Client: The target is S-protein homolog 13 (SPH13) from Arabidopsis thaliana: GRLELKNEISGVASVRKAKLAVRCWSNEDDLGWNMLKPKQSRIWKFTTMNMWPFQKTEFRCQFRSGFGTTNEDVVTVFSVKDGFRKQCGVGGDECFWVAKRDGFYLRRIVKDGGGDSRKKYVDVLKSKWVWKW

The starting nanobody is: QVQLQESGGGLVQAGGSLRLSCAASGFVFDERLMGWYRQAPGKEREFVAAISQNDHTEYADSVKGRFTISRDNAKNTVYLQMNSLKPEDTAVYYCATISFDFEDHEYKFDHWGQGTQVTVSS

Here is the predicted structure of the unmutated complex.
């Protein structure tokens, strides 16, 4: 499987506003806080484990932008559960998330052709940036 | 550079209303998280309300349902409408900007004005 988080925040007056802090974890590992500069990605590649009791392919993240957080403080960004995998698009083994100036988006791949670099996709808004104390 | 000026405070009887205003300059107002906090004598500063650039609002539990924060981006102004005031609301109220600290990984109030006194008599 593959998980990508990309910071596409742009069109802001201050570079500080374009930075994105993200903290991600799985059931076994806390990956800690990472800062993503504009256009920077954080990519995880992994083997999905679907064996009891080792069903360990669920990643959760917290996001902190110059504009606030996601509406739900903890966002599941990858899961082996069938309902979740279908949301990421074709195949369900790769999930791509994009932070933009106005909010946090799931980038879904929509297959209209071959597997070249011109794959079509749609960005689906998951949360506008909000702020919670 | 950042300037915040609060106004609208005063003396009011319990159950009354006040509207605070905060005029802002020196930054891009409509990109900024804005909020109010208050400080009563002998107490630490207390969060009251915040408003995001997308007009999402957040309130302290003690003021929910009684206070309303709003913003007017054309006037670079934040408002706090305070209804059903109680003596416990007596404090100096400060308008502030809110920013994320990438070293501490926390949102913090980073600039504030001089404050405006609100006194609620019983």
């Amino acid at each position: 499987g593959r998980l990508e988080l990309k910071n596409e925040i742009s069109g802001v007056a201050s570079v500080r506003k374009a930075k994105l802090a993200v903290r991600c974890w799985s059931n076994e590992d806390d990956l800690g806080w990472n800062m993503l500069k504009p256009k920077q990605s954080r990519i995880w590649k992994f083997t999905t484990m679907n064996m009891w009791p080792f069903q360990k392919t669920e990643f959760r993240c917290q996001f902190r932008s110059g504009f606030g957080t996601t509406n739900e403080d903890v966002v599941t960004v990858f899961s082996v559960k069938d309902g979740f995998r279908k949301q990421c698009g074709v195949g369900g083994d790769e999930c791509f998330w994009v932070a933009k100036r106005d909010g946090f988006y799931l980038r879904r791949i929509v297959k209209d052709g071959g597997g070249d670099s011109r794959k079509k996709y749609v960005d689906v808004l998951k949360s506008k940036w909000v702020w919670k104390w | 550079q950042v300037q915040l000026q609060e106004s609208g405070g005063g003396l009011v009887q319990a159950g009354g209303s006040l509207r605070l205003s905060c005029a802002a300059s020196g930054f891009v107002f409509d990109e900024r998280l804005m909020g109010w906090y208050r400080q009563a004598p002998g107490k630490e500063r207390e969060f009251v309300a915040a408003i995001s650039q997308n007009d999402h609002t957040e309130y302290a539990d003690s003021v929910k349902g009684r206070f309303t924060i709003s913003r007017d981006n054309a006037k670079n102004t934040v408002y706090l409408q305070m209804n059903s005031l109680k003596p416990e609301d007596t404090a100096v109220y400060y308008c502030a900007t809110i920013s994320f600290d990438f070293e501490d990984h926390e949102y913090k109030f980073d600039h504030w004005g001089q404050g405006t006194q609100v006194t609620v008599s019983s």

How does it sit?

Consultant: With each chain numbered sequentially, not by an antibody scheme, the binder's Leu33, Phe47, Ala50, Ile98 and Tyr107 gather around target Trp131. In CDR1, Glu31 forms a salt bridge with target Arg101, while CDR3 reaches target Ala21, Trp33 and Met35. All structures and outcomes here are computed, and none has been checked by experiment.

Client: Binder Leu33 lies against target Phe67 and Trp131, and binder His105 against target Trp33. Does Leu33→Asn + His105→Val sacrifice binding strength?

Consultant: Yes, predicted strength falls sharply, and the binder has no reliable placement. A polar amide probably suits those aromatic rings poorly, but either change could be responsible.

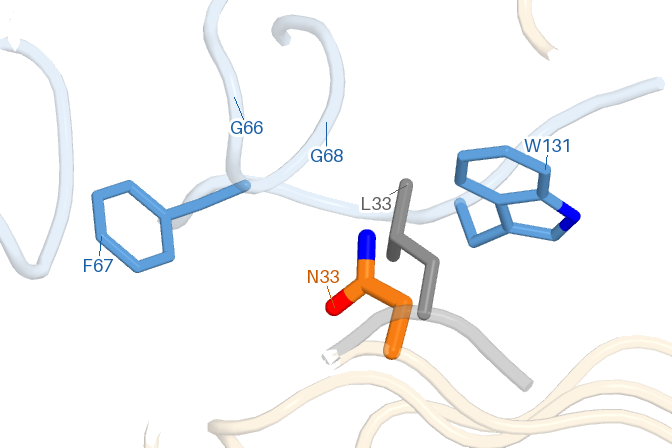
Leu33→Asn, with the old side chain gray, the new one orange, and target residues including Phe67 and Trp131 blue. Only one of the repeated predictions is pictured each time, with dashes for its possible hydrogen bonds; a bond that most other predictions lack is treated as absent in the text.

Client: In CDR2, Gln53 touches target Phe67 and hydrogen-bonds to its backbone. How does Gln53→Thr + His105→Phe rank against the start?

Consultant: The variant is predicted to be stronger and becomes the template, the design that further changes build on. Thr53 still touches Phe67 without the hydrogen bond, and Phe105 meets target Ala21 as well as Trp33. The more hydrophobic ring may suit that patch, though the trial cannot separate the two changes.

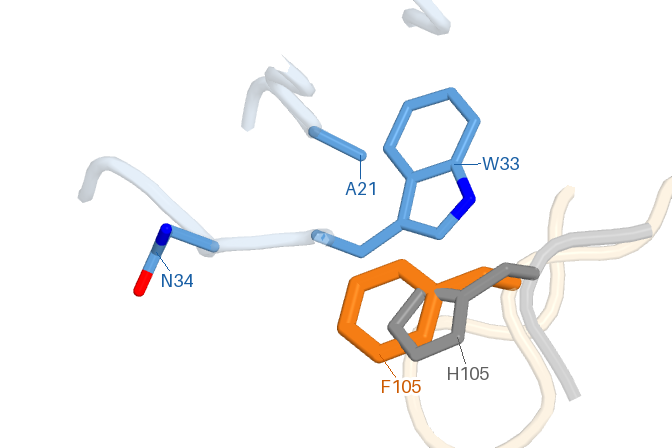
His105→Phe beside target Ala21, Trp33 and Asn34.

Client: Phe102 in CDR3 rests on target Lys19, Leu20, Ala21 and Met35. Is Phe102→Met a stronger binder than the template?

Consultant: No, it is modelled as far weaker, with no dependable pose. A flexible chain may be unable to cover this surface as a broad, rigid ring does.

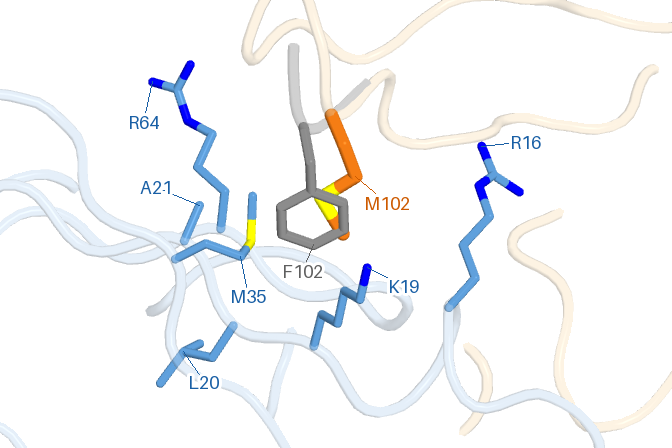
Phe102→Met among target Lys19, Leu20, Ala21 and Met35.

Client: Besides pairing with Arg101, binder Glu31 touches target Val12 and hydrogen-bonds to the backbone of target Ala13. Binder Thr53 touches Phe67. Does Glu31→Gln + Thr53→Gln make the binder less effective?

Consultant: Yes, far less effective by prediction, and its position becomes uncertain. Gln53 merely restores the starting residue, so suspicion falls on the lost charge at 31, although that change is not isolated.

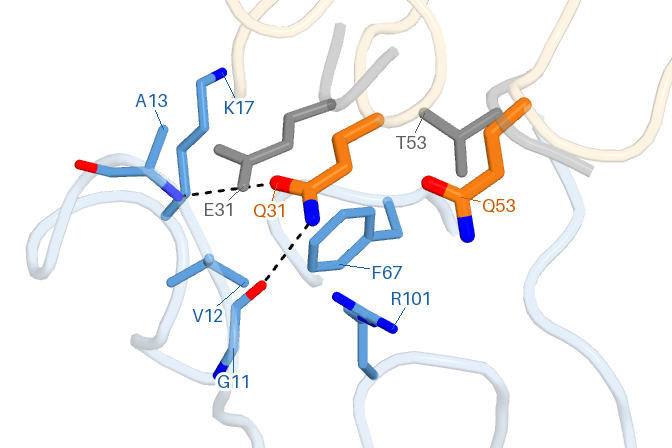
Glu31→Gln + Thr53→Gln near target Val12, Ala13, Phe67 and Arg101.

Client: Ile98 in CDR3 leans on target Trp131. Does Ile98→Met cost binding strength?

Consultant: Yes, the computed loss is large, and no trustworthy pose emerges. Both residues are hydrophobic, so isoleucine's compact, branched shape may be what matters.

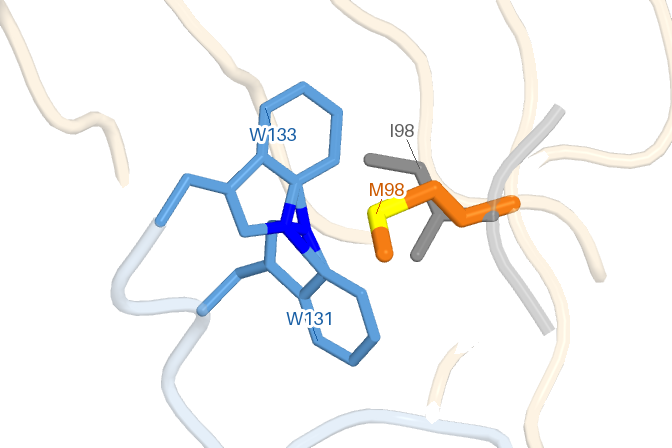
Ile98→Met beside target Trp131 and Trp133.

Client: Glu31→Phe on its own replaces the binder's partner for target Ala13 and Arg101. Which binds more strongly, variant or template?

Consultant: The template, by a wide predicted margin. The variant cannot be placed with confidence, plausibly because a phenyl ring can make neither the salt bridge nor the side-chain hydrogen bond.

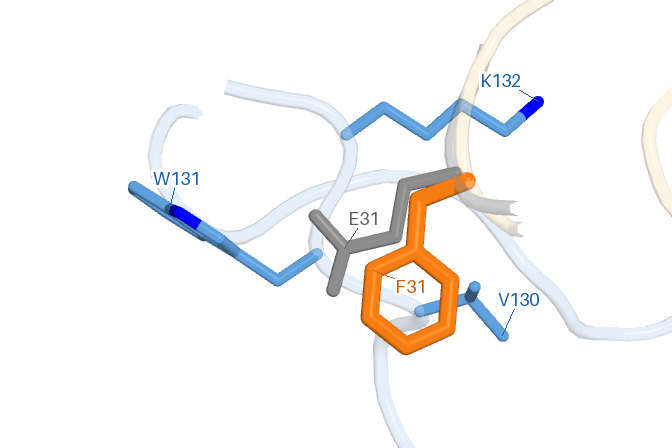
Glu31→Phe, with the old binder laid onto the new pose, near target Val130, Trp131 and Lys132.

Client: Tyr107 in CDR3 contacts target Arg64, Gly68, Thr69 and Trp131, and hydrogen-bonds to the target backbone at Ser65 and Gly68. Is Tyr107→Trp a stronger binder?

Consultant: No, the prediction is about level, so the template keeps tyrosine. Tryptophan touches the same residues without those hydrogen bonds. Its larger ring, or small shifts elsewhere, may compensate.

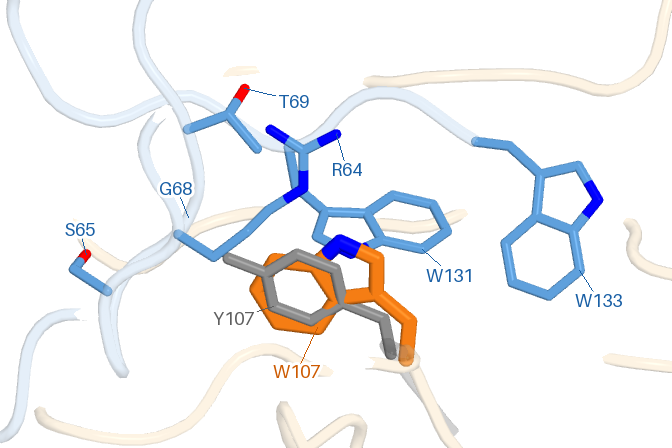
Tyr107→Trp among target Arg64, Ser65, Gly68, Thr69 and Trp131.

Client: Ser99 in CDR3 has no consistent contact with the target. Does Ser99→Glu leave the binder less effective?

Consultant: No, it is predicted to be far more effective, and this becomes the template. Glu99 forms a salt bridge with target Lys17. The longer, acidic side chain apparently reaches a positive charge that serine leaves unused.

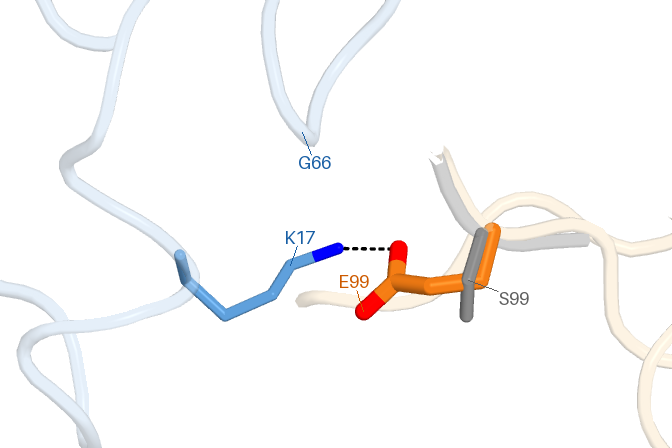
Ser99→Glu near target Lys17 and Gly66.

Client: In this template, binder Glu31 touches target Val12, Ala13 and Phe67 and still pairs with Arg101. Does Glu31→Leu give up strength?

Consultant: Yes, expected binding is far weaker, with no settled pose. Leucine is roughly glutamate's size, so bulk is an unlikely cause. What glutamine, phenylalanine and leucine all lack is the carboxylate.

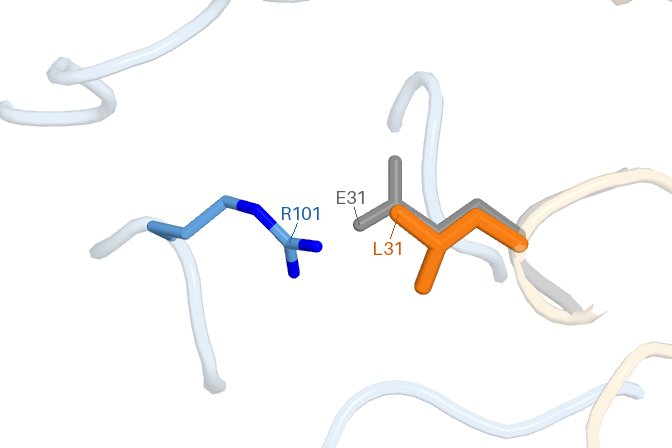
Glu31→Leu, with the old binder laid onto the new pose, near target Arg101.

Client: Binder Leu33 still lies against target Phe67 and Trp131. Where does Leu33→Met rank against the template?

Consultant: The template is predicted to bind more strongly. Methionine keeps both contacts and adds target Gly68, so its contacts do not explain the drop.

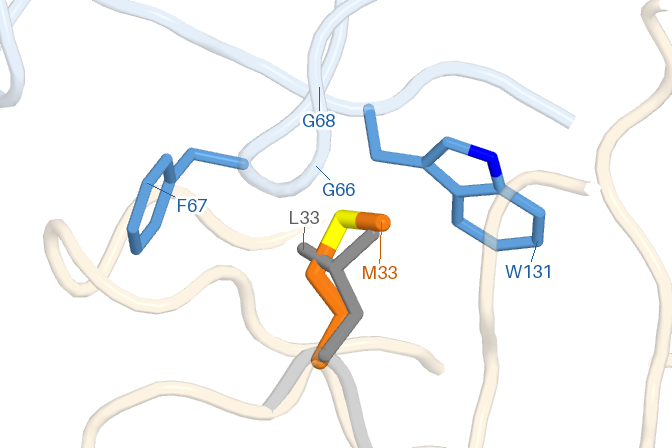
Leu33→Met beside target Phe67, Gly68 and Trp131.

Client: Against those same target rings, does Leu33→Phe make a stronger binder?

Consultant: No, it is computed to be about equivalent, and leucine stays. Phenylalanine also keeps both contacts and reaches Gly68, but binder Ile98 loses touch with Trp131. The extra bulk may simply trade one contact for another.

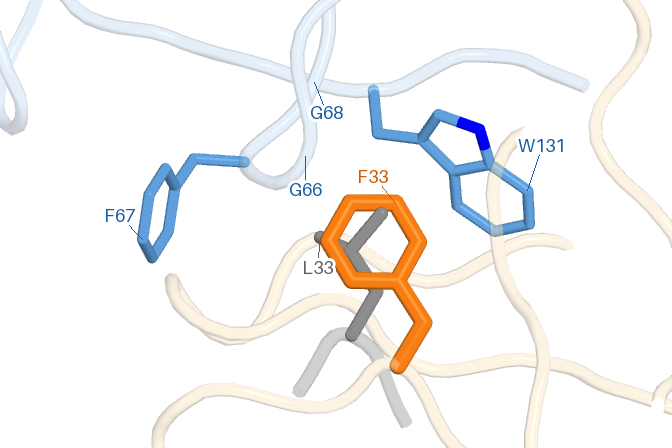
Leu33→Phe beside target Phe67, Gly68 and Trp131.

Client: Binder Arg32 sits near the like charge of target Lys17, next to where Leu33 meets Phe67 and Trp131. Does Arg32→Glu + Leu33→Ile make binding less effective?

Consultant: No, modelled binding improves, and both changes enter the template. Glu32 forms a salt bridge with Lys17, while Ile33 keeps leucine's partners. Turning repulsion into attraction is a plausible reason, but neither change is tried alone.

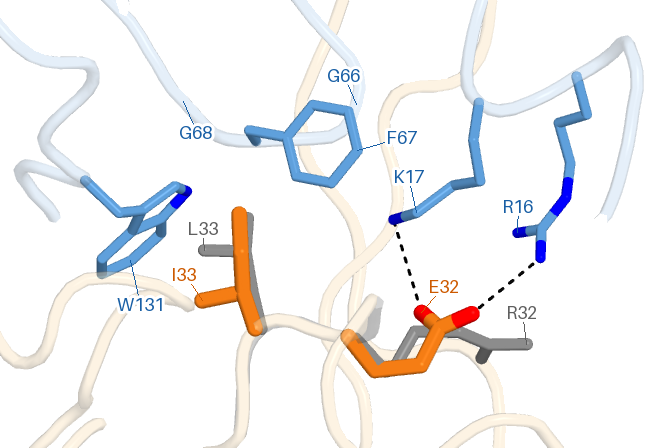
Arg32→Glu + Leu33→Ile near target Arg16, Lys17, Phe67 and Trp131.

Client: Glu58 in CDR2 now lies along target Trp131, Lys132 and Trp133. Does Glu58→Tyr sacrifice strength?

Consultant: No, predicted strength is about preserved, and the template stays as it is. Tyrosine touches the same residues, suggesting that this position supplies surface contact and does not depend on charge.

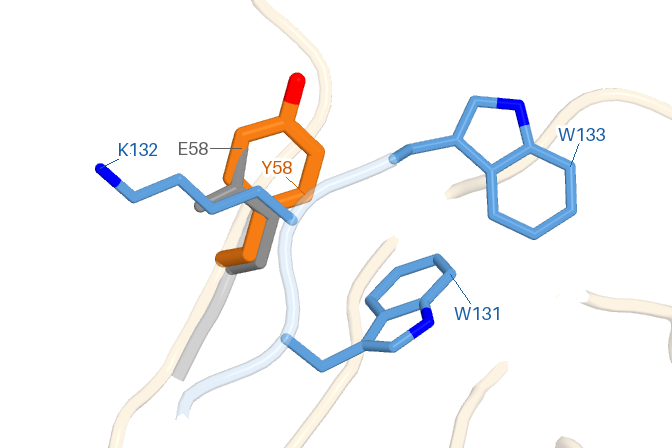
Glu58→Tyr along target Trp131, Lys132 and Trp133.

Client: Also in CDR2, Ala50 touches target Trp131, and Asn54 hydrogen-bonds to the backbone of target Trp129. Which binds more strongly, Ala50→Tyr + Asn54→Asp or the template?

Consultant: The template, and the predicted gap is large. Tyr50 contacts target Trp131 and Lys132 and hydrogen-bonds to their backbone, but Asp54 loses the Trp129 bond and only grazes target Asp102 and Lys128. Binder Phe47 and Glu58 come away from Trp131, and Glu31 loses its salt bridge. Tyrosine may crowd the interface, or aspartate may suffer because it cannot donate a hydrogen bond; the trial cannot tell which.

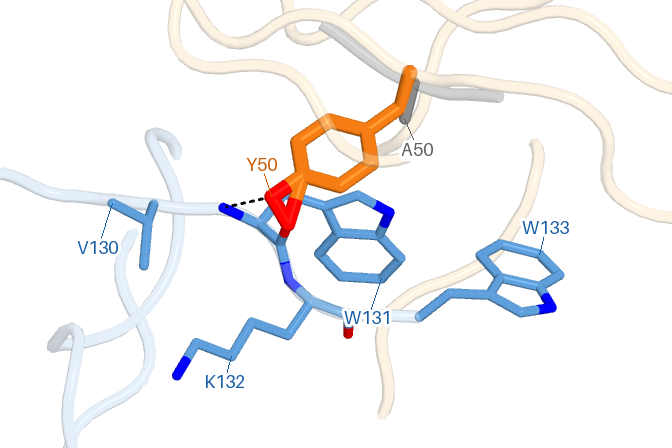
Ala50→Tyr near target Val130, Trp131, Lys132 and Trp133.

Client: Which design ranks best overall?

Consultant: The one carrying Arg32→Glu + Leu33→Ile + Gln53→Thr + Ser99→Glu + His105→Phe. It is predicted to bind far better than the start, with a confidently modelled interface.

Its sequence is: QVQLQESGGGLVQAGGSLRLSCAASGFVFDEEIMGWYRQAPGKEREFVAAISTNDHTEYADSVKGRFTISRDNAKNTVYLQMNSLKPEDTAVYYCATIEFDFEDFEYKFDHWGQGTQVTVSS

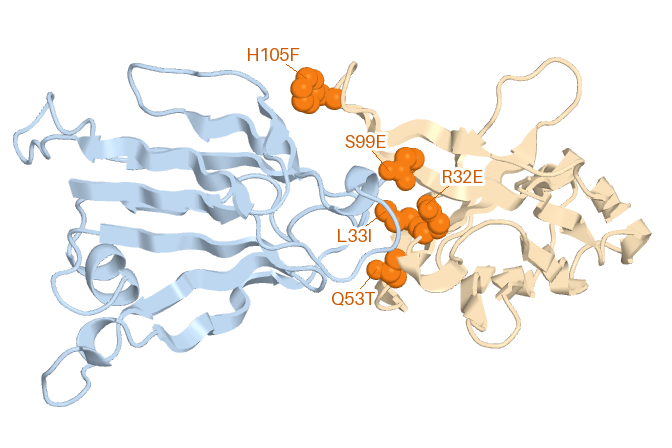
The whole final complex, with the target pale blue, the binder pale orange and side chains that differ from the start as orange spheres.

Client: What does this target want from a binder?

Consultant: The predictions favor acidic side chains facing its basic residues: binder Glu31 at target Arg101, Glu99 at Arg16 and Lys17, and Glu32 at Lys17. Single changes support positions 31 and 99, whereas the support for 32 comes from a paired change.

They also favor well-fitted hydrophobic residues around target Phe67 and Trp131: isoleucine at binder position 98, and leucine, isoleucine or phenylalanine at 33. Toward target Ala21, they favor the ring of binder Phe102 and possibly Phe105, which arrives together with Thr53. Binder position 107 accepts tyrosine or tryptophan, and 58 glutamate or tyrosine.

They argue against removing the acid at 31, against methionine at 33, 98 or 102, and against the pairs Leu33→Asn + His105→Val and Ala50→Tyr + Asn54→Asp. Extra contacts alone do not ensure better predicted binding here; matching charge and shape appears to matter more.